Side-chain swaps in a nanobody against an ArsR/SmtB family regulator

The target is a metalloregulator of the ArsR/SmtB transcription factor family.

Target sequence: MQAVTIQPETIFRSLADETRLRIIHLMAVTGEEACLCELADSLLEPPYKLSRHLKILRQAGLLSSYKDGRWVYHRLVAEPACLETVYAAVRALPGPDQVYRADRARFGERMGLREDGRCRVGILSGKLKHRPGETGDGHETPSRHNGQTKHFGTKVAS

Starting nanobody, numbered sequentially along the chain: EVQLVESGGGLVQAGGSLRLSCAASGRTFRIPYMGWFRQAPGKERTFVARINLVIGSTYYADSVKGRFTISRDNAKNTVYLQMNSLKPEDTAIYYCAATDRASADPDYNYWGQGTQVTVSS

Predicted structure:
């Protein structure tokens, strides 16, 4: 992450979008990191659209990403400390409460599909799959993680 | 600010059970996570369990899976750690922790004073 200079207008420009606000709101309220597939099923948005939004948020310095096995996790950036104030503002501003609640409910269901706190299941909605005709994300044998830290996953990959 | 108060520690024989409580007060509405850590004499503090207060998901250290259960009572702003099948290696000071940070920063920024759990053989 390049945190040496964060332009305030870049932060607010990155938040000036309904979908990006839903992403940040979901992550700020839950405090959870998320895979693309989990965000797609939670927001009911196609993964190719979400990938573009995630890139914008990463380039603005609000998200970082890392790879753990075959899964890429995205999470809210903690530094500089003023970013926590931005996230608090997103949580506090009036918004489409029913949309935010539905996003959280579906995300909670996705969290129930994790094994040892890690993603195991790809996108469940067929119409949200990466491309038409794609079926099944493959079945994987569960794998163990050394999840003794306060935070899972220490590797970052785009 | 948030204050955390642990209770329920004590002396128990191996194979026994204890239930720890952590009551949170203050600005608790902004707390998405609460959890338990432990520190054995001469060792680093290590993660035990956490619960997401918004969506209810739980996570456990491998060393305690199947034996410990974290739960919550949101009406009382309290989390619990039910510890069953206790072993001498579970002997430690147990700390309740919470974070009001929305980022996935691994640091918890509120900590209780700790409660001693001693498991005799």
């Amino acid at each position: 992450m390049q945190a040496v200079t964060i332009q305030p207008e870049t932060i607010f420009r990155s938040l000036a979008d309904e979908t990006r606000l839903r992403i940040i709101h979901l992550m700020a309220v839950t405090g959870e990191e998320a895979c693309l597939c989990e965000l797609a099923d939670s927001l009911l948005e196609p993964p190719y659209k979400l990938s573009r939004h995630l890139k914008i948020l990463r380039q603005a310095g609000l998200l970082s990403s890392y790879k753990d096995g075959r899964w890429v996790y995205h999470r809210l950036v903690a530094e500089p400390a003023c970013l926590e104030t931005v996230y608090a503002a997103v949580r506090a501003l009036p918004g489409p409460d029913q949309v935010y609640r539905a996003d959280r409910a579906r995300f909670g269901e996705r969290m129930g599909l994790r094994e040892d706190g890690r993603c195991r299941v790809g996108i469940l909605s067929g119409k949200l799959k990466h491309r038409p005709g794609e079926t099944g994300d493959g079945h994987e044998t569960p794998s163990r993680h050394n999840g003794q830290t306060k935070h899972f996953g220490t590797k970052v990959a785009s | 600010e948030v204050q955390l108060v642990e209770s329920g520690g004590g002396l128990v024989q191996a194979g026994g059970s204890l239930r720890l409580s952590c009551a949170a007060s203050g600005r608790t509405f902004r707390i998405p996570y609460m959890g338990w850590f432990r520190q054995a004499p001469g060792k680093e503090r290590t993660f035990v369990a956490r619960i997401n207060l918004v969506i209810g998901s739980t996570y456990y250290a491998d060393s305690v899976k199947g034996r410990f259960t974290i739960s919550r009572d949101n009406a009382k702003n309290t989390v619990y750690l039910q510890m069953n099948s206790l072993k001498p290696e579970d002997t430690a000071i147990y700390y309740c922790a919470a974070t009001d940070r929305a980022s996935a920063d691994p640091d918890y920024n509120y900590w209780g004073q700790g409660t001693q759990v001693t498991v005799s053989s």

All structures here are computed, and every effect on binding reflects a prediction model's judgment of the interface, not a measurement.

Round 1. The binder's I55, in CDR2, rests against F107, G108 and M111 on a target helix. What does the swap I55V do?

Result: By the model, binding is about as likely as before, so the starting design remains the incumbent, the best so far. Valine keeps target G108 and M111 and trades F107 for T30. Elsewhere, new hydrogen bonds form to target G31 and E32, while binder K65 loses its salt bridge to target D116. These gains and losses may cancel.

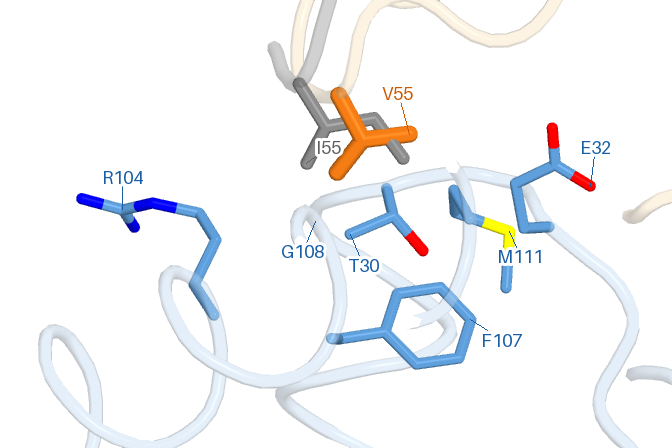
I55V beside target T30, F107, G108 and M111, with the old side chain gray, the new one orange and target residues blue. Dashes in these pictures mark polar contacts in a single prediction; only those that persist from model to model count as bonds in the text.

Round 2. In CDR1, binder Y33 lies against target G31 and E32 and hydrogen-bonds to E32. How does Y33Q fare?

Result: The swap is expected to hurt badly and is dropped. The model cannot place this variant reliably, so there are no new contacts to read. In this design, the tyrosine's hold on the target loop may be an important anchor.

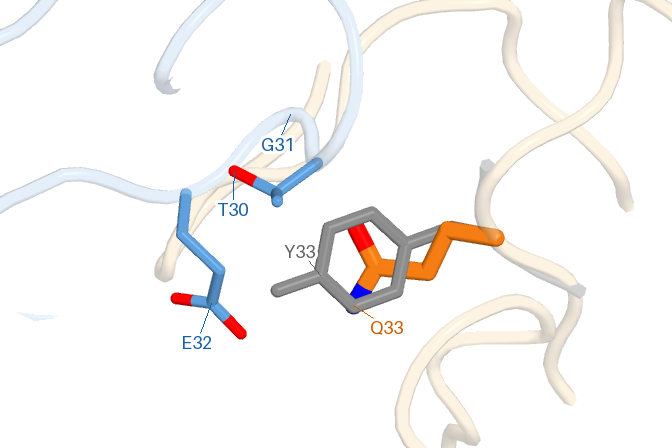
Y33Q overlaid on the earlier design's pose, near target T30, G31 and E32.

Round 3. Binder Y59, in CDR2, leans on G117 in a target loop. What happens with Y59S?

Result: The model finds the variant far less likely to bind, and Y59 stays. No dependable arrangement of the complex emerges. Glycine leaves its backbone open for a flat ring to cover, and serine is probably too short to do that job.

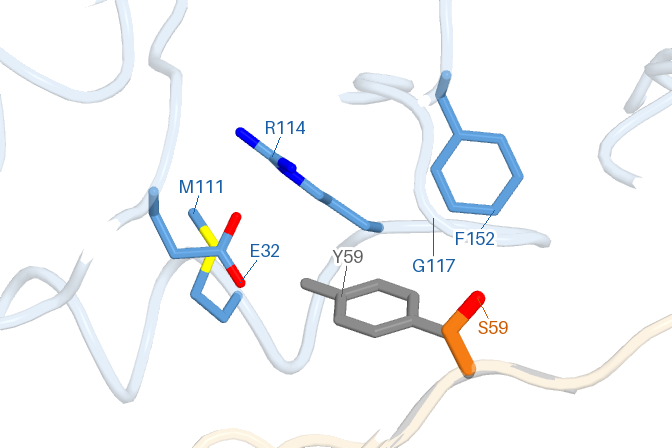
Y59S overlaid on the earlier design's pose, with target M111, R114 and G117.

Round 4. In CDR3, binder D105 touches target A78. What comes of D105V?

Result: This swap is expected to help, and the variant becomes the incumbent. V105 sits against target R75, while binder S103 gives up a hydrogen bond to target E84. Valine may suit the hydrocarbon stretch of the arginine, or the benefit may come from removing a charge that is costly to shield from water.

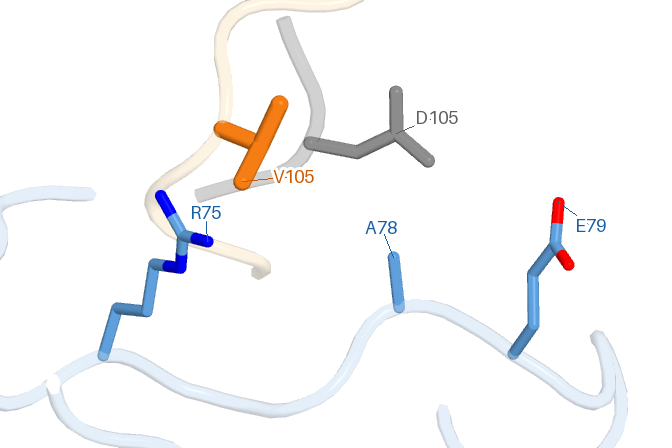
D105V with target R75, A78 and E79.

Round 5. With V105 in place, binder Y33 contacts only target G31. What does Y33Q do in this setting?

Result: Predicted binding is essentially unchanged, so the incumbent keeps its tyrosine. Q33 hydrogen-bonds to the backbone of target G31, binder R50 gains a salt bridge to target E32, and binder A104 loses contact with target R75. The contrast with round 2 suggests that the ring is easier to replace once it no longer holds E32.

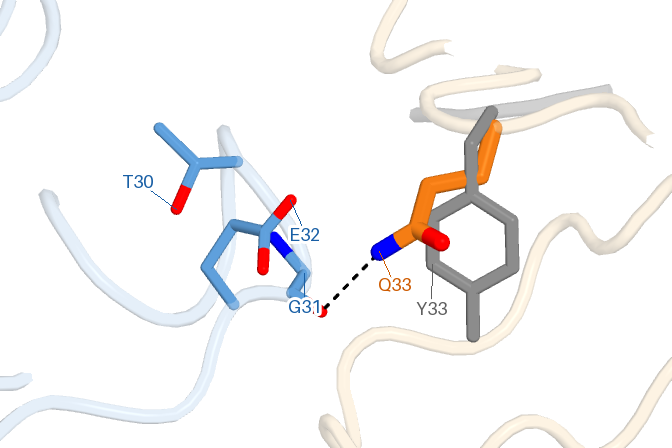
Y33Q next to target T30, G31 and E32.

Round 6. Binder V54, in CDR2, nestles against V29 and T30 at the end of a target helix. What is the effect of V54D?

Result: Binding becomes much less likely, by the model, and V54 is retained. The variant has no trustworthy placement on the target. Aspartate would bring a charge against a largely nonpolar patch, probably shedding water without enough in return.

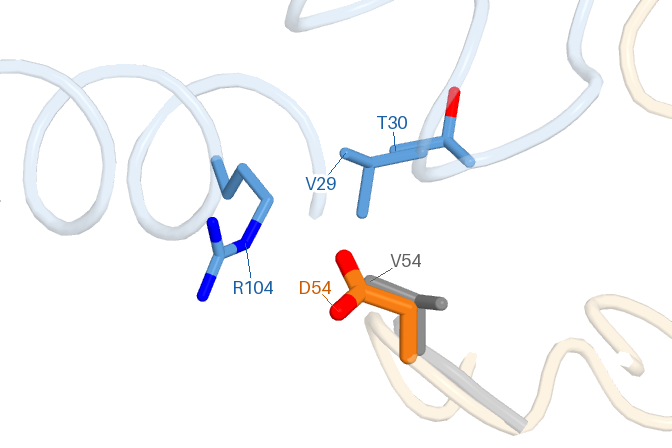
V54D with target V29, T30 and R104.

Round 7. Binder N52, also in CDR2, hydrogen-bonds to the target's T30 backbone and to E32. How does N52L compare?

Result: Leucine is expected to do considerable harm, so the incumbent stands. The model is unsure where the nanobody sits. Leucine is close to asparagine in size, but its side chain cannot form hydrogen bonds, which points to the lost polar links as the cause.

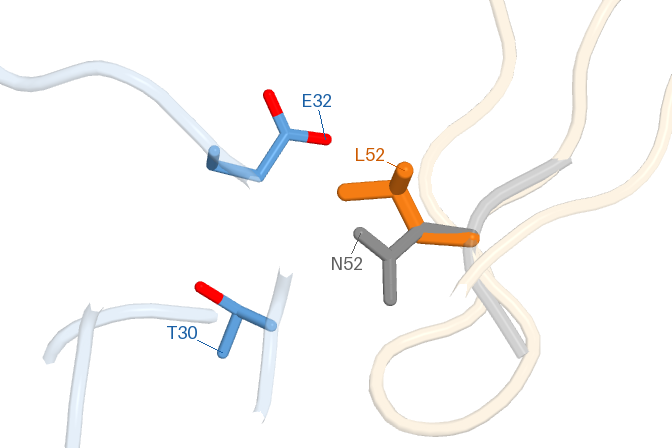
N52L set onto the earlier design's pose, beside target T30 and E32.

Round 8. The binder's S57, in CDR2, only grazes target E32 and M111. What does S57L change?

Result: The model sees no real difference in the likelihood of binding, and the swap is not kept. Leucine makes fuller contact with target M111, and the nanobody shifts on the target. The rearrangement may offset whatever the added contact offers.

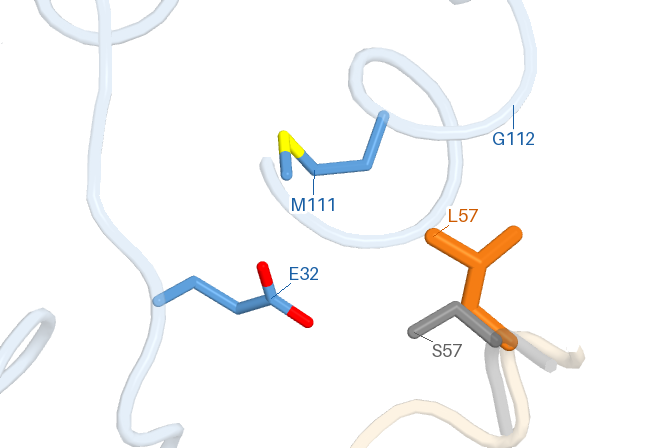
S57L near target E32, M111 and G112.

Round 9. Binder Y33, Y59 and V105 contact target G31, G117 and R75, respectively. What happens when Y33L, Y59H and V105Q are made together?

Result: The combination is expected to hurt severely, and none of it carries forward. The predicted complex is too uncertain to show contacts. Round 3 makes the loss of Y59 a plausible suspect, but the three effects cannot be separated.

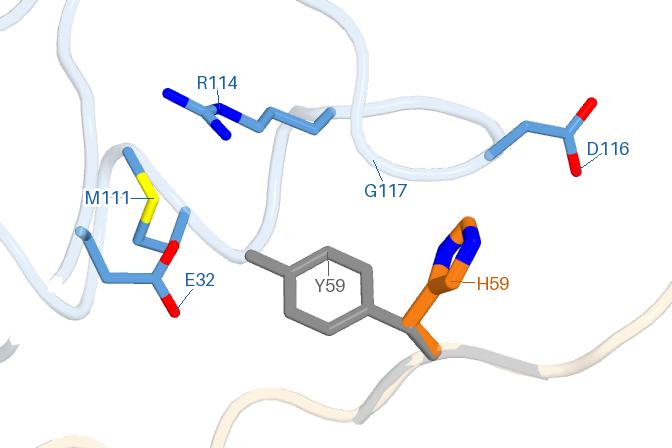
Y59H overlaid on the earlier design's pose, with target M111, R114, D116 and G117.

Round 10. In CDR3, binder A102 tucks against target A28 and Y87 and makes a backbone hydrogen bond to target E84. How does A102K fare?

Result: By the model, this variant is far less likely to bind, so alanine remains. No convincing binding position is found. A long, charged lysine probably cannot fit where the methyl group sits, and it could pull the loop's backbone away from target E84.

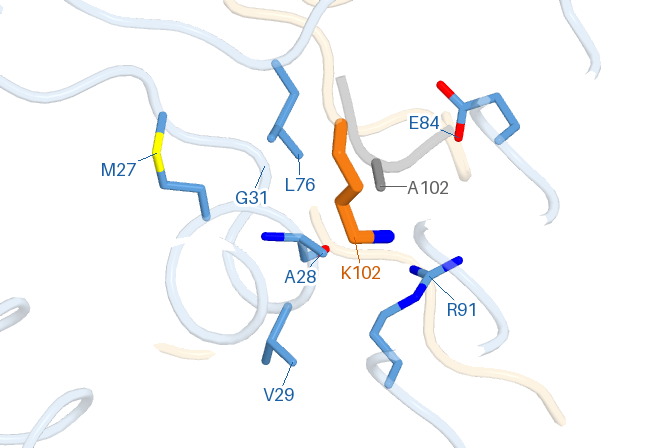
A102K set onto the earlier design's pose, among target A28, L76, E84 and R91.

Round 11. Binder Y33 touches target G31, binder A104 lies near target E32, E33 and R75, and binder V105 also meets R75. What do Y33Q, A104F and V105S do together?

Result: The trio is expected to help, and all three swaps enter the incumbent. Q33 hydrogen-bonds to the target's G31 backbone, F104 lies across target E32, E33 and R75, and S105 has no consistent partner. Binder R50 gains a salt bridge to target E32, and binder S103 recovers its hydrogen bond to target E84. The ring may cover its patch more fully than alanine, but the gain belongs to the set, since only Y33Q has been tried alone on the same design, with little effect.

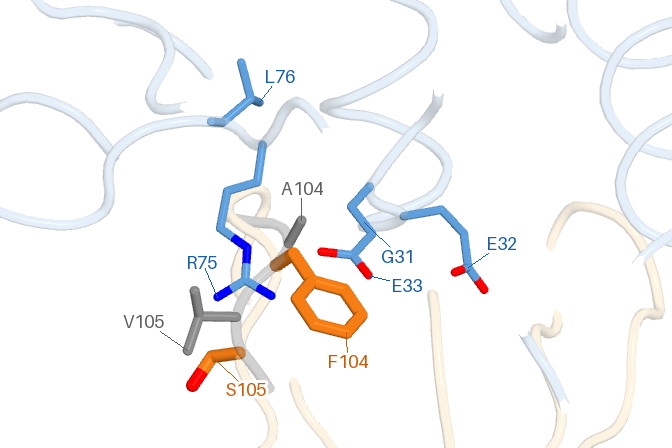
A104F and V105S with target G31, E32, E33, R75 and L76.

Round 12. Binder S57 still just brushes target E32 and M111. What comes of S57Y?

Result: The model rates the variant more likely to bind, and it takes over as the incumbent. Y57 settles against target M111 as the nanobody adjusts its position. Aromatic rings often pair well with methionine, which could explain the difference from leucine in round 8, although the surrounding design has also changed.

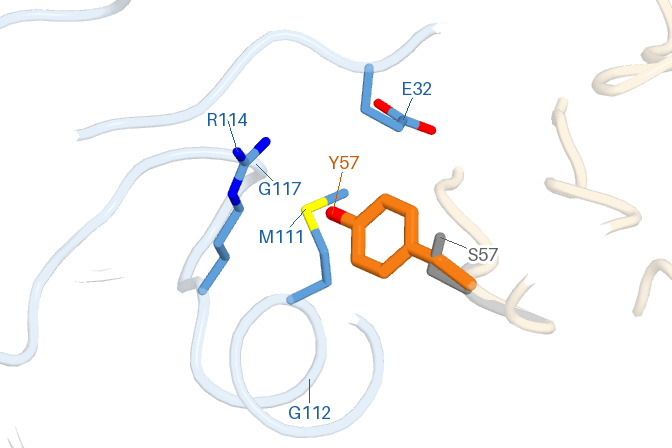
S57Y beside target E32, M111, G112 and R114.

Round 13. Binder P32, in CDR1, skims target V29 and T30. Binder N52 hydrogen-bonds to target T30 and E32, and binder A102 meets target A28, E84 and Y87. What follows from combining P32Y, N52K and A102Y?

Result: These swaps are expected to hurt greatly and are discarded. The model gives no reliable picture of the complex. Disrupted hydrogen bonds at binder position 52 and crowding at 102 would agree with rounds 7 and 10, but no single swap can be blamed.

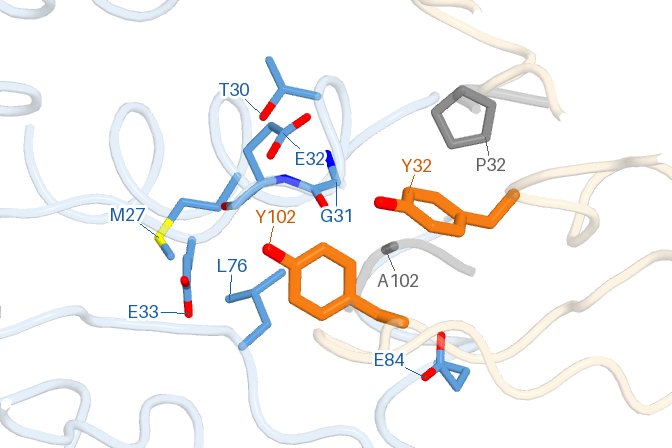
A102Y and P32Y overlaid on the earlier design's pose, near target M27, T30, G31, L76 and E84.

Round 14. Binder I55 continues to rest on target F107, G108 and M111. What does I55A do?

Result: Binding is much less likely, by the model, and isoleucine stays. Alanine makes only glancing contact with target R104 and G108. The nanobody moves, with its Y57 reaching target E32 and its Y59 leaving target D116. Given that valine is tolerated in round 1, this helix seems to need more nonpolar bulk than a methyl group supplies.

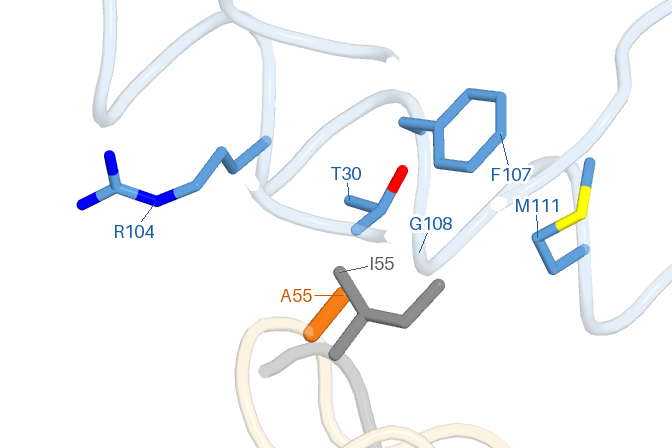
I55A with target R104, F107, G108 and M111.

Round 15. Binder I55 contacts target F107, G108 and M111, binder Y57 shares M111, and binder F104 covers target G31, E32, E33 and R75. How do I55A, Y57G and F104R fare together?

Result: The set is expected to hurt substantially, leaving the incumbent unchanged. In a shifted pose, A55 touches target F107 and G57 hardly reaches target M111. R104 of the binder forms a salt bridge with target E33 but comes close to the positive charges of target R75 and R118. I55A is already damaging alone, so any further cost from the lost ring or from repulsion is uncertain.

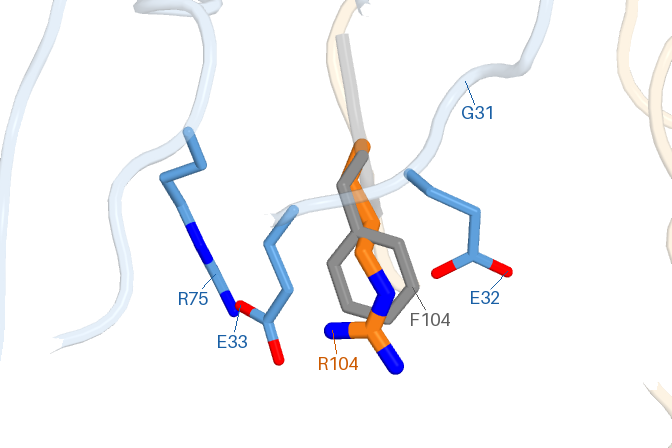
F104R beside target G31, E32, E33 and R75.

The best design overall is that of round 12, which carries Y33Q, S57Y, A104F and D105S relative to the start. Its interface is confidently predicted, and by the model it is far more likely to bind than the starting nanobody.

Final sequence: EVQLVESGGGLVQAGGSLRLSCAASGRTFRIPQMGWFRQAPGKERTFVARINLVIGYTYYADSVKGRFTISRDNAKNTVYLQMNSLKPEDTAIYYCAATDRASFSPDYNYWGQGTQVTVSS

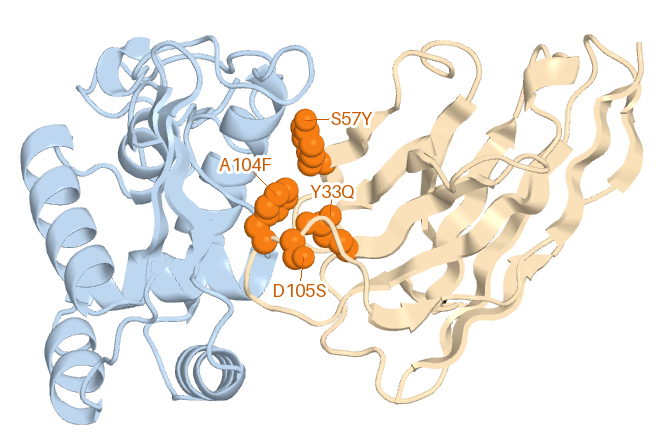
The whole final complex, with the target pale blue, the binder pale orange and the side chains that differ from the start as orange spheres.

What does this target want from a binder? Around target T30 to E32, the predictions favor polar partners: asparagine at binder position 52, supported by R50 and, depending on the rest of the design, glutamine or tyrosine at 33. Beside these they favor branched nonpolar side chains, with valine at 54 against target V29 and T30, and isoleucine or valine at 55 against the helix bearing M111. Aromatic rings extend the interface, with binder Y57 on target M111 and binder Y59 on target G117.

In CDR3, the predictions favor a small alanine at 102 and retain S103, both hydrogen-bonded to target E84. The best design also has phenylalanine at 104 and an uncharged residue at 105, though F104 is supported only as part of a combination. The changes to avoid, by the model, are leucine at binder position 52, a negative charge at 54, very short side chains at 55 or 59, and a long, charged one at 102.